Engineer: The target is a bacterial DUF4160 domain-containing protein, or possibly one domain of it: MPFELKIPPPWRSQGWKVKVRDRERVEPPHVTILHKTTAWRLELRGGEFLDREPDPGRVPHQVIDWVRQNIEVFRSNWDRMYPENPLASRRPDCEDDESQEK

The starting antibody Fv, numbered sequentially along each chain, is: VH: EVQLVQSGAEVKKPGESLRISCKGSGYTLTSKAIEWVRQMPGKGLEWMGDILMFNSKTTYSPSFQGHVTISADKSISTAYLQWSSLKASDTAMYYCARYLYTDDGLAVYWGQGTLVTVSS VL: DIVMTQTPLSLPVTPGEPASISCKSSQSLLDPNSNINDLTWYLQKPGQSPQLLIYWASNRASGVPDRFSGSGSGTDFTLKISRVEAEDVGVYYCQNTLQAPKTFGQGTKLEIK

Computed backbone of the complex, before any changes:
């Protein structure tokens, strides 16, 4: 089952949702920020966006701050939902460490 | 209840180093940003910078970049403000603060302040 | 950097009368992604740490009396006190909370005359 922590008003009524989805077993640990049909992935180790598209700049800074404020809740639920891919498991740093100065 | 408790007042000489602390109560502090604010005697509030506790990423006001170091120890829910070489102009009250978004809106918690006096 | 300008800097008020403080920013504080004006008001009472009054330009913080209200948008913001009480004495600050550096206004000292 996916895990959702309800984001506060006014973003809740604007259709913003934040979930740990239940089909991410091979993905880097992350939380998904949803608005209408658009989804962004924010990785749980460093609290940064995984993807350039869709543009992370479309997410209100207050939503990003709230996700980071609650990151330990999302981390715990990731480890519970993905016991074979927990945050303590190291992955190669091929994406986050290579993303500098572009 | 969320509280921020800062280290005690300091009297120092120019050129000395100093680290002051801001300790949070509660387990959720490790997921929060801690902000640092300076207030020089008789003057207004100045935003110095902040730190995200969960990953130790910092943002500095340009006025303070290179003059102070903001750091954290997540294991003890503590943020730090540090000078390698104090100046008399560093004499001020220093506050830490923390934002929390709730269903009832925004809450901001302030430490009690740490008075730093630097005199030759 | 966003410059925050408060007026007046000193505000003597008779108890029971209204008070009004202006805060102007050098750049818009409207976040286009959320349509929130990210402007915060604080009160610092004598000898105390600051305390939150208003966030997002017009939202009263929990526990703040309804005699305090905030308004404005873009670059022009106002804090109003409908009936000043003796306990309202202190220095009022506006702050840019949209983007770093999160600069403060100079402060407005409210005094009972």
């Amino acid at each position: 089952m996916p895990f959702e922590l309800k984001i506060p008003p006014p973003w809740r009524s604007q259709g913003w949702k934040v979930k740990v989805r239940d089909r991410e077993r091979v993905e880097p640990p992350h939380v998904t920020i949803l608005h209408k049909t658009t989804a962004w992935r924010l990785e749980l180790r460093g609290g940064e966006f995984l993807d350039r598209e869709p543009d992370p700049g479309r997410v209100p800074h207050q939503v990003i701050d709230w996700v980071r404020q609650n990151i330990e809740v999302f981390r715990s639920n990731w480890d519970r939902m993905y016991p074979e891919n927990p945050l303590a498991s190291r992955r190669p740093d091929c994406e986050d460490d290579e993303s500098q100065e572009k | 209840e969320v509280q921020l408790v800062q280290s005690g007042a300091e009297v120092k000489k120019p050129g000395e180093s100093l680290r002051i602390s801001c300790k949070g109560s509660g387990y959720t502090l490790t997921s929060k940003a801690i902000e640092w604010v300076r207030q020089m005697p008789g003057k207004g509030l100045e935003w110095m910078g902040d730190i995200l506790m969960f990953n130790s990423k910092t943002t500095y006001s340009p006025s303070f970049q290179g003059h102070v170091t903001i750091s954290a120890d997540k294991s003890i829910s503590t943020a730090y403000l540090q000078w390698s070489s104090l100046k008399a102009s560093d004499t001020a009250m220093y506050y830490c603060a923390r934002y929390l978004y709730t269903d009832d809106g925004l809450a901001v918690y302030w430490g009690q302040g740490t008075l730093v006096t630097v005199s030759s | 950097d966003i410059v925050m300008t408060q007026t007046p800097l000193s505000l003597p008020v008779t108890p029971g009368e209204p008070a009004s403080i202006s805060c102007k920013s050098s750049q818009s504080l409207l976040d286009p992604n959320s349509n929130i004006n990210d402007l915060t008001w604080y009160l610092q009472k004598p000898g105390q740490s600051p305390q939150l009054l208003i966030y997002w330009a017009s939202n009263r913080a929990s526990g703040v009396p309804d005699r305090f209200s905030g308004s404005g948008s873009g670059t022009d913001f106002t804090l109003k006190i409908s009936r000043v009480e003796a306990e309202d004495v202190g220095v009022y600050y506006c702050q840019n909370t949209l983007q770093a550096p999160k600069t403060f206004g100079q402060g407005t000292k409210l005094e009972i005359k």

Analyst: No experimental data stand behind these structures or binding outcomes; all are predictions.

Engineer: The first design pairs heavy-chain p.Tyr101Phe with light-chain p.Asp31Tyr. In CDR-H3, Tyr101 rests against target Trp66 and Gln69, while in CDR-L1, Asp31 grazes target Pro60, His61 and Gln62. What happens?

Analyst: Predicted affinity falls sharply. No reliable binding mode emerges, so there are no contacts to explain why.

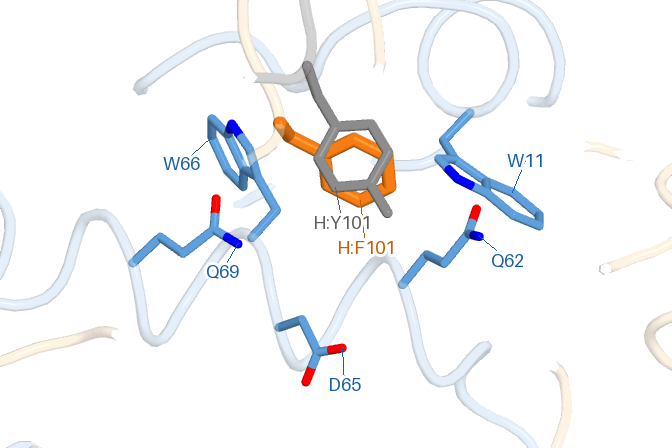
Heavy-chain p.Tyr101Phe near target Trp66 and Gln69, with the old side chain gray, the new one orange and target residues blue. Dashes in these pictures mark polar contacts in a single prediction; only those that persist from model to model count as bonds in the text.

Engineer: What about heavy-chain p.Thr102Asn and p.Asp103Tyr with light-chain p.Asn33Arg and p.Trp56Asp? The old residues respectively brush target Pro8, salt-bridge Arg12, contact Gly57, Arg58 and Pro60, and cover Pro10 and Trp11.

Analyst: The predicted effect is strongly negative, and the complex is uncertain. Giving up a salt bridge and aromatic packing together may be too costly.

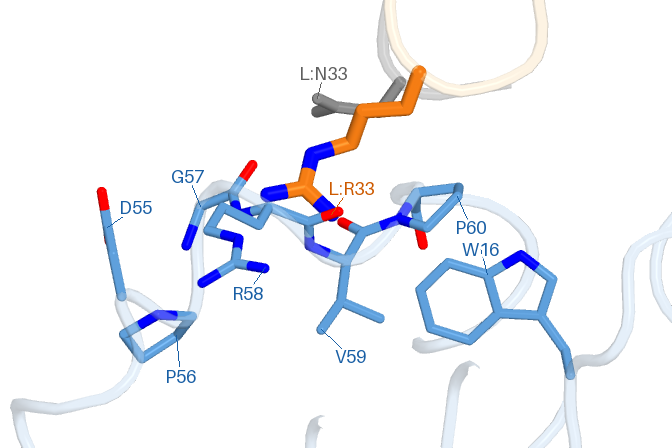
Light-chain p.Asn33Arg overlaid on the parent's pose, near target Gly57, Arg58 and Pro60.

Engineer: Next are heavy-chain p.Lys32Tyr, p.Ala33Lys and p.Tyr101Phe. In CDR-H1, Lys32 hydrogen-bonds to target Gln69's backbone and Ala33 has no steady partner; Tyr101 meets target Trp66 and Gln69.

Analyst: This is computed to be favorable and becomes the parent sequence. Tyr32 hydrogen-bonds to target Asp65 and lies against Arg68 and Gln69, Lys33 approaches Asp65, and Phe101 reaches Pro8. Broader coverage of the target helix may help, though no replacement is isolated.

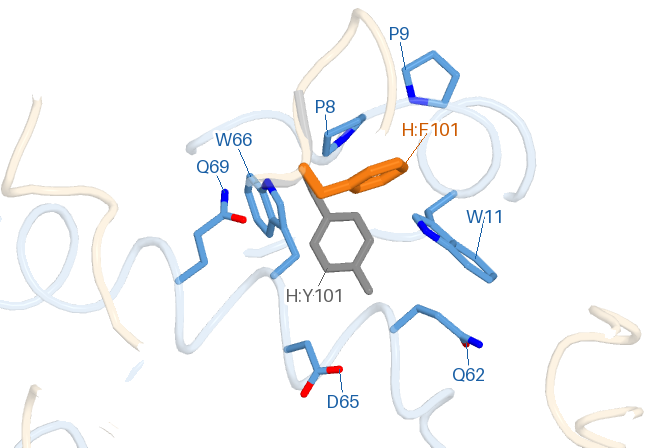
Heavy-chain p.Tyr101Phe among target Pro8, Trp66 and Gln69.

Engineer: And heavy-chain p.Phe54Val with p.Phe101Gly? In CDR-H2, Phe54 sits against target Gly47, Arg68 and Ile71; Phe101 covers target Pro8 and Trp66.

Analyst: Predicted affinity falls steeply, with no dependable pose. Shrinking both side chains probably strips away needed nonpolar contact.

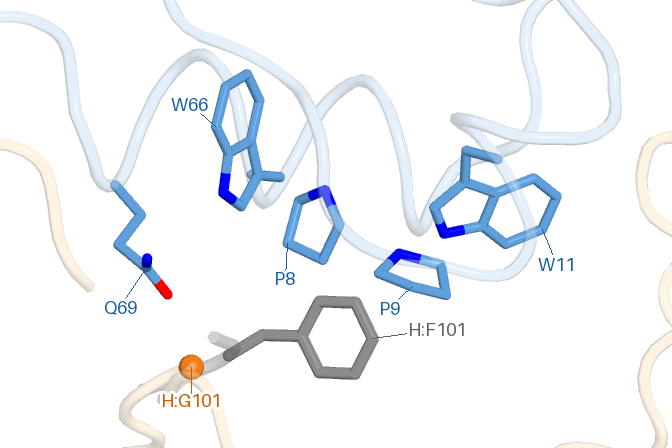
Heavy-chain p.Phe101Gly overlaid on the parent's pose, near target Pro8 and Trp66.

Engineer: Consider heavy-chain p.Phe54Met, p.Leu100Ile, p.Phe101Leu and p.Asp103Glu. The phenylalanines sit as just described, Leu100 touches target Gln69, and Asp103 pairs with target Arg12.

Analyst: Predicted affinity rises, making this the parent sequence. Met54 meets target Gly46, Arg68 and Ile71, Ile100 only skims Gln69, Leu101 adds Trp11, and Glu103 keeps the Arg12 pairing. Heavy-chain Lys33 now salt-bridges target Asp65, although Tyr32 leaves it. Flexible nonpolar side chains may let the loops settle better.

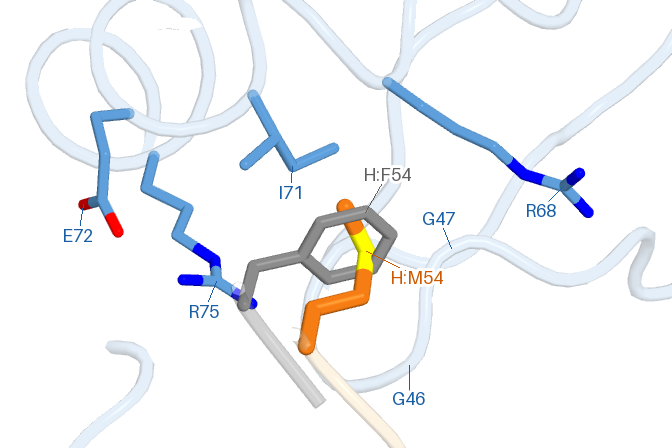
Heavy-chain p.Phe54Met beside target Gly46, Arg68 and Ile71.

Engineer: How do heavy-chain p.Ile100Lys, p.Leu101Phe and p.Glu103Asp fare? Ile100 skims target Gln69, Leu101 touches Pro8, Trp11 and Trp66, and Glu103 pairs with Arg12.

Analyst: The predicted effect is negative. Lys100 gains nothing, Phe101 misses target Pro8, and both Asp103 and heavy-chain Lys33 lack salt bridges here. Those lost charge pairs are a plausible cause.

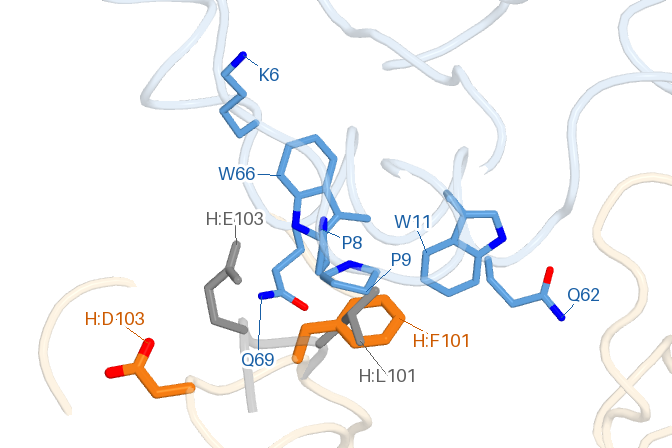
Heavy-chain p.Leu101Phe and p.Glu103Asp near target Pro8, Trp11 and Trp66.

Engineer: Take heavy-chain p.Thr102Ile with light-chain p.Asp31Glu. Thr102 lightly touches target Pro8, and Asp31 grazes target Pro60 through Gln62.

Analyst: They are computed to be unfavorable. Ile102 stays peripheral and Glu31 leans on target Pro60, while heavy-chain Ser31 loses packing against target Gln69. These small shifts offer no clear explanation.

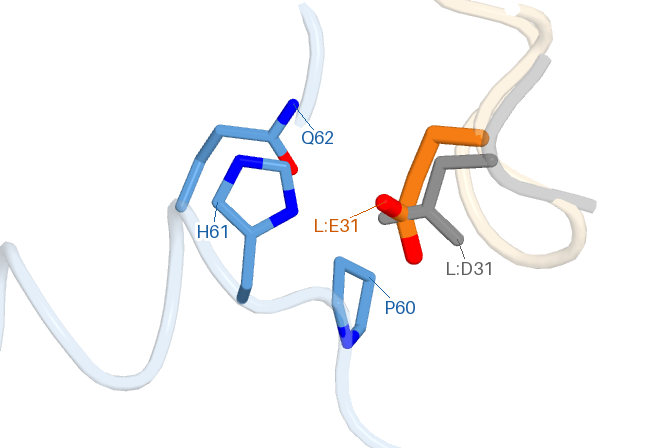
Light-chain p.Asp31Glu beside target Pro60, His61 and Gln62.

Engineer: Suppose heavy-chain p.Leu101Phe and p.Glu103Asp accompany light-chain p.Asp31Tyr. The old residues respectively meet target Pro8, Trp11 and Trp66, pair with Arg12, and graze Pro60 through Gln62.

Analyst: Predicted affinity falls. Phe101 and Asp103 keep those contacts, and Tyr31 engages target Trp11, Pro60 and His61, but light-chain Asn33 releases target Gly57 and Arg58. The heavy-chain pair features in both recent declines involving position 101, hinting that Leu101 with Glu103 fits better.

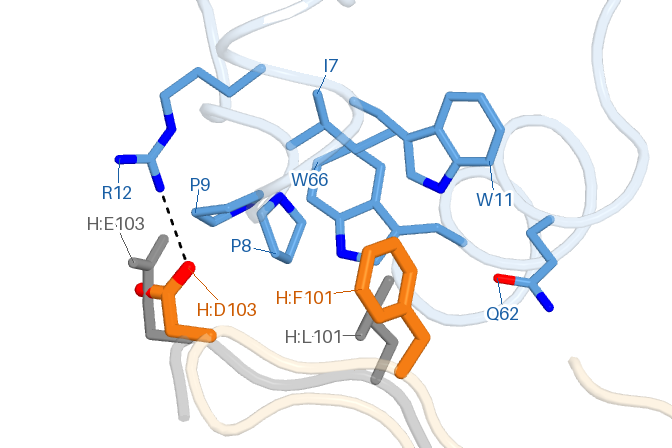
Heavy-chain p.Leu101Phe and p.Glu103Asp near target Pro8, Arg12 and Trp66.

Engineer: What of heavy-chain p.Leu52Ile and p.Ile100Val with light-chain p.Ser34Thr? Leu52 contacts target Arg68, Ile100 skims Gln69, and Ser34 touches Trp11, Gln14 and Pro60.

Analyst: The predicted effect is strongly negative. Thr34 loses target Trp11 and heavy-chain Ser31 loses packing against target Gln69, but most contacts persist, leaving the size of the drop unexplained.

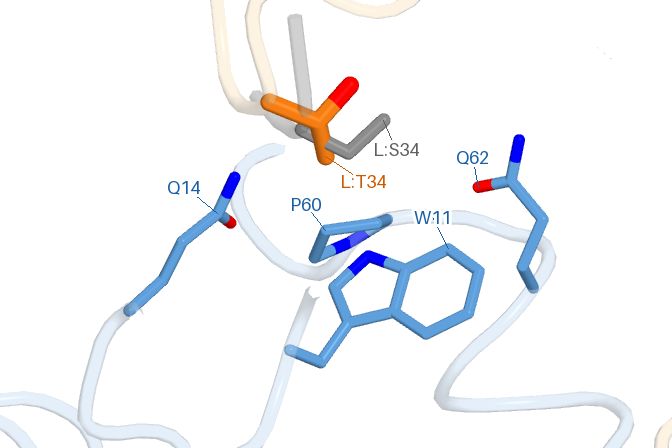
Light-chain p.Ser34Thr near target Trp11, Gln14 and Pro60.

Engineer: Now heavy-chain p.Leu106Ile joins light-chain p.Asp31Tyr. Leu106, in CDR-H3, has no steady partner, and Asp31 grazes target Pro60 through Gln62.

Analyst: Predicted affinity rises, and this becomes the parent sequence. Tyr31 lies against target Trp11 and Pro60, ringed residues suited to an aromatic partner. Ile106 only brushes target Gln62, but heavy-chain Tyr99 now meets Gln62 and hydrogen-bonds to Asp65, so the benefit may be partly indirect. Heavy-chain Leu101 gives up target Trp11.

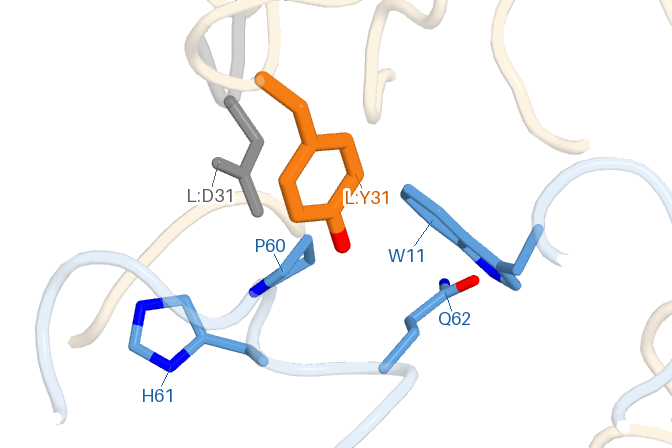
Light-chain p.Asp31Tyr beside target Trp11 and Pro60.

Engineer: Then come heavy-chain p.Met54His and p.Ile106Asn with light-chain p.Tyr31Met. Met54 touches target Gly46, Arg68 and Ile71, Ile106 brushes Gln62, and Tyr31 covers Trp11 and Pro60.

Analyst: The combination is computed to be highly unfavorable. Met31 keeps those partners, and His54 hydrogen-bonds to target Gly46 but loses Ile71. Heavy-chain Tyr99 also loses its hydrogen bond to target Asp65. Polar residues may suit heavy-chain 54 or 106 poorly.

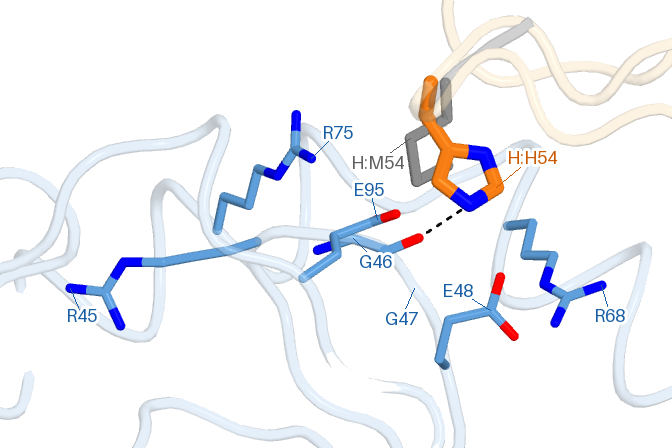
Heavy-chain p.Met54His near target Gly46 and Arg68.

Engineer: What follows from heavy-chain p.Ile100Gln and p.Ile106Arg with light-chain p.Ile36Trp and p.Trp56Phe? The heavy-chain isoleucines graze target Gln69 and Gln62. Ile36 meets target Pro10, Trp11 and Gln14; Trp56 touches Pro10 and hydrogen-bonds to Gln62.

Analyst: A large fall in predicted affinity, without a trustworthy pose. Trp36 may crowd the target, and Phe56 lacks tryptophan's hydrogen-bond donor.

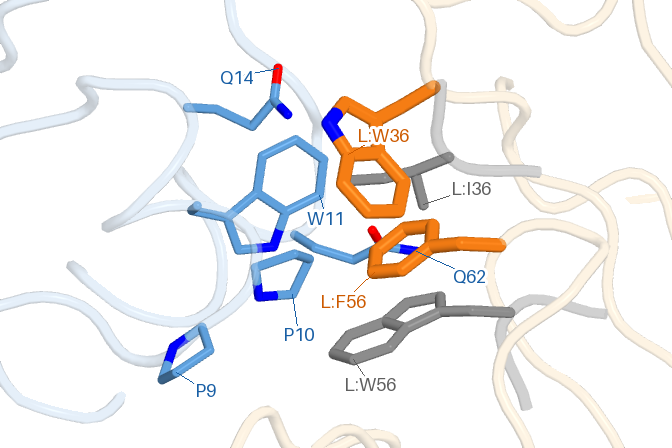
Light-chain p.Trp56Phe and p.Ile36Trp near target Pro10, Trp11 and Gln62.

Engineer: And heavy-chain p.Tyr99Phe with p.Ile106Leu? Tyr99 touches target Gln62 and hydrogen-bonds to Asp65 and, through its backbone, Gln69. Ile106 brushes target Gln62.

Analyst: Here the predicted effect is negative. Leu106 still brushes target Gln62, but Phe99 merely grazes Gln69, and light-chain Trp56 loses its hydrogen bond to Gln62. The missing hydroxyl likely matters, though the return to Leu106 may contribute.

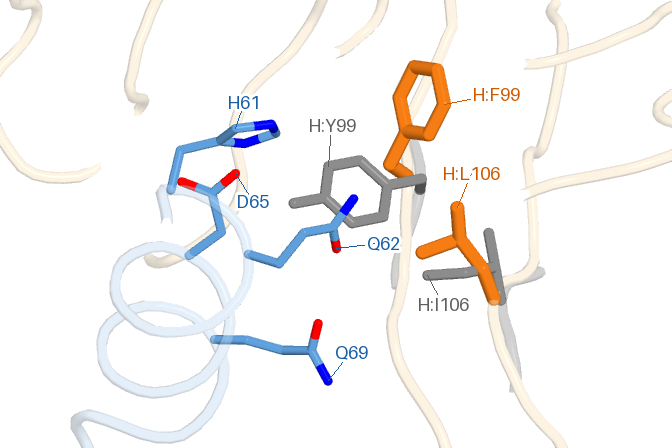
Heavy-chain p.Tyr99Phe and p.Ile106Leu near target Gln62, Asp65 and Gln69.

Engineer: Another design has heavy-chain p.Lys33Asn and p.Ile106Phe. Lys33 salt-bridges target Asp65 near the like-charged Arg68, and Ile106 brushes target Gln62.

Analyst: Predicted affinity falls a long way. Asn33 hardly reaches target Asp65, and while Phe106 presses against Gln62, heavy-chain Tyr99 loses both. Leaving Asp65 without these partners is the likely cost.

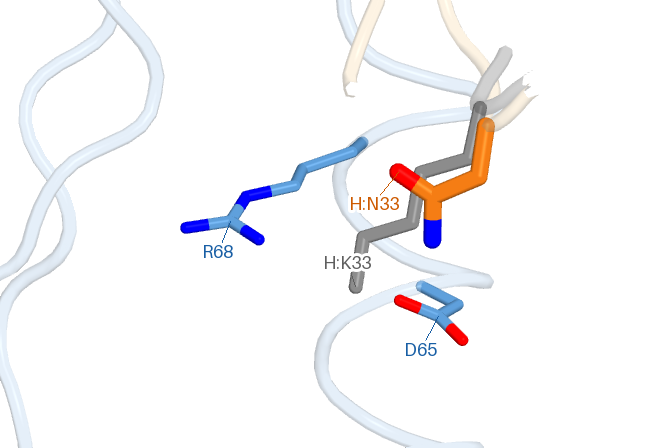
Heavy-chain p.Lys33Asn near target Asp65 and Arg68.

Engineer: How about heavy-chain p.Tyr32Gly, p.Lys33Ala, p.Leu101Tyr and p.Glu103Asp? The old residues respectively contact target Gln69, Asp65, Pro8 with Trp66, and Pro8 with Arg12.

Analyst: That is computed to be very unfavorable. Tyr101 spreads widely, hydrogen-bonding to the backbone of target Pro8 and Pro9, and Asp103 retains Arg12. However, Gly32 and Ala33 lose contact, and heavy-chain Tyr99 leaves target Gln62 and Asp65. The new contacts apparently cannot offset the weakened hold on that helix.

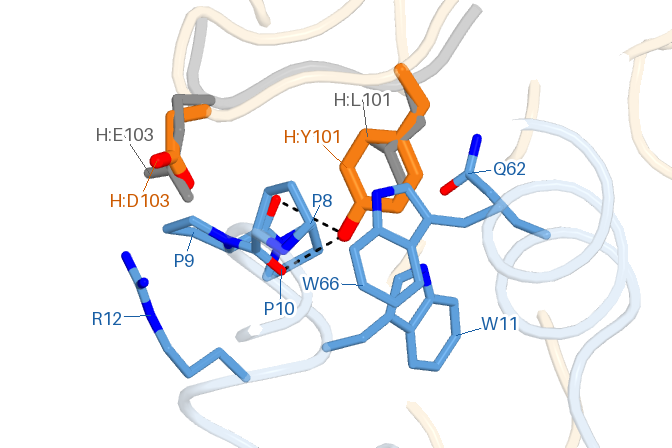
Heavy-chain p.Leu101Tyr and p.Glu103Asp near target Pro8, Pro9, Arg12 and Trp66.

Engineer: Consider heavy-chain p.Leu52Gln and p.Tyr99Leu with light-chain p.Tyr31Leu. Leu52 touches target Arg68, Tyr99 holds Gln62, Asp65 and Gln69, and Tyr31 covers Trp11 and Pro60.

Analyst: Predicted affinity falls. Gln52 keeps target Arg68, Leu31 trades Pro60 for Gln62, and Leu99 has no steady contact. This again suggests that Tyr99's reach and hydroxyl matter.

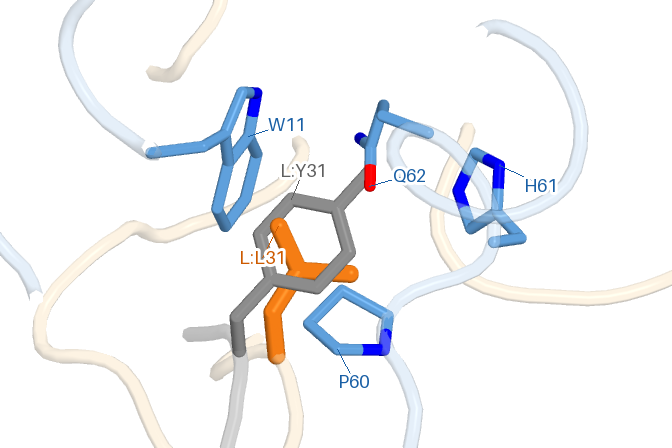
Light-chain p.Tyr31Leu near target Trp11, Pro60 and Gln62.

Engineer: What about heavy-chain p.Ser31Thr, p.Leu52Gln, p.Asn55Lys and p.Leu101Glu? The old residues respectively touch target Gln69, contact Arg68, hydrogen-bond to Gly46 and Glu48, and cover Pro8 and Trp66.

Analyst: The predicted effect is severely negative, and the docking is unresolved. A charge against the nonpolar Pro8 and Trp66 is one plausible culprit.

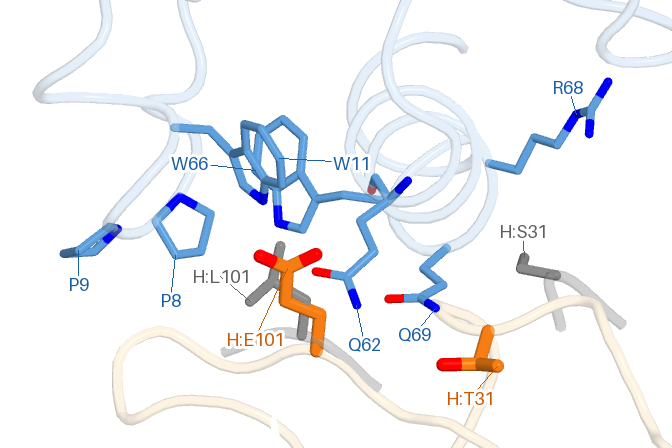
Heavy-chain p.Leu101Glu and p.Ser31Thr overlaid on the parent's pose, near target Pro8, Trp66 and Gln69.

Engineer: And heavy-chain p.Tyr99Asp with p.Leu101Trp? Tyr99 hydrogen-bonds to target Asp65, and Leu101 covers target Pro8 and Trp66.

Analyst: Predicted affinity falls heavily, with no credible binding mode. Asp99 could repel target Asp65, and Trp101 may be too bulky.

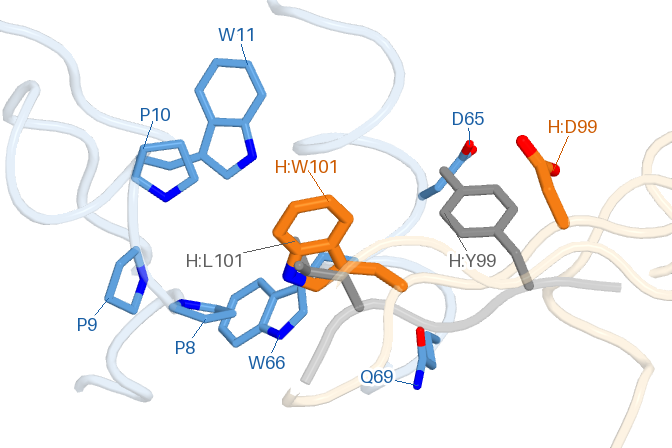
Heavy-chain p.Leu101Trp and p.Tyr99Asp near target Pro8, Asp65 and Trp66.

Engineer: Which design comes out best overall?

Analyst: The one carrying heavy-chain p.Lys32Tyr, p.Ala33Lys, p.Phe54Met, p.Leu100Ile, p.Tyr101Leu, p.Asp103Glu and p.Leu106Ile, plus light-chain p.Asp31Tyr. Its modelled interface is confident, and its predicted affinity is far above the starting design's.

Its sequence is: VH: EVQLVQSGAEVKKPGESLRISCKGSGYTLTSYKIEWVRQMPGKGLEWMGDILMMNSKTTYSPSFQGHVTISADKSISTAYLQWSSLKASDTAMYYCARYILTEDGIAVYWGQGTLVTVSS VL: DIVMTQTPLSLPVTPGEPASISCKSSQSLLYPNSNINDLTWYLQKPGQSPQLLIYWASNRASGVPDRFSGSGSGTDFTLKISRVEAEDVGVYYCQNTLQAPKTFGQGTKLEIK

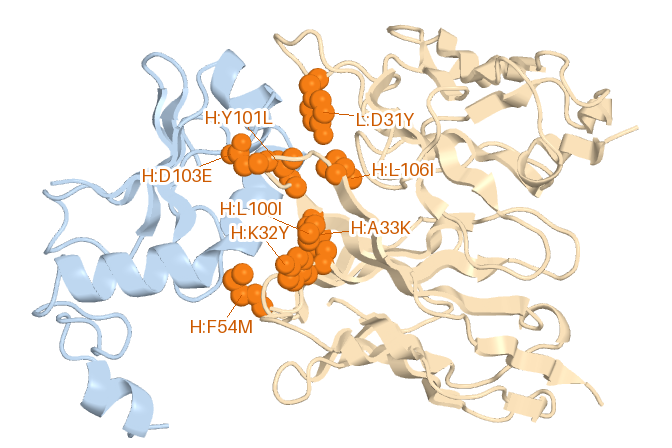
The final complex, with the target pale blue, the binder pale orange and side chains that differ from the start as orange spheres.

Engineer: So what does this target want from a binder?

Analyst: The predictions favor a firm hold on the target helix running through Gln62, Asp65 and Gln69, with positive heavy-chain Lys33 and hydroxyl-bearing Tyr99 both addressing Asp65. They favor medium-sized nonpolar heavy-chain residues: Leu101 against target Pro8 and Trp66, Met54 against target Arg68 and Ile71, and Ile106 perhaps positioning Tyr99. At the edges, heavy-chain Glu103 and Lys57 complement target Arg12 and Glu48. Light-chain Tyr31, Ile36 and Trp56 supply aromatic and aliphatic cover for target Pro10, Trp11 and Pro60.

Replacements always come in groups, so individual roles remain inferences. Still, the predictions argue against removing Asp65's partners, putting glycine, a charge or tryptophan at heavy-chain 101, or making heavy-chain 54 small or polar.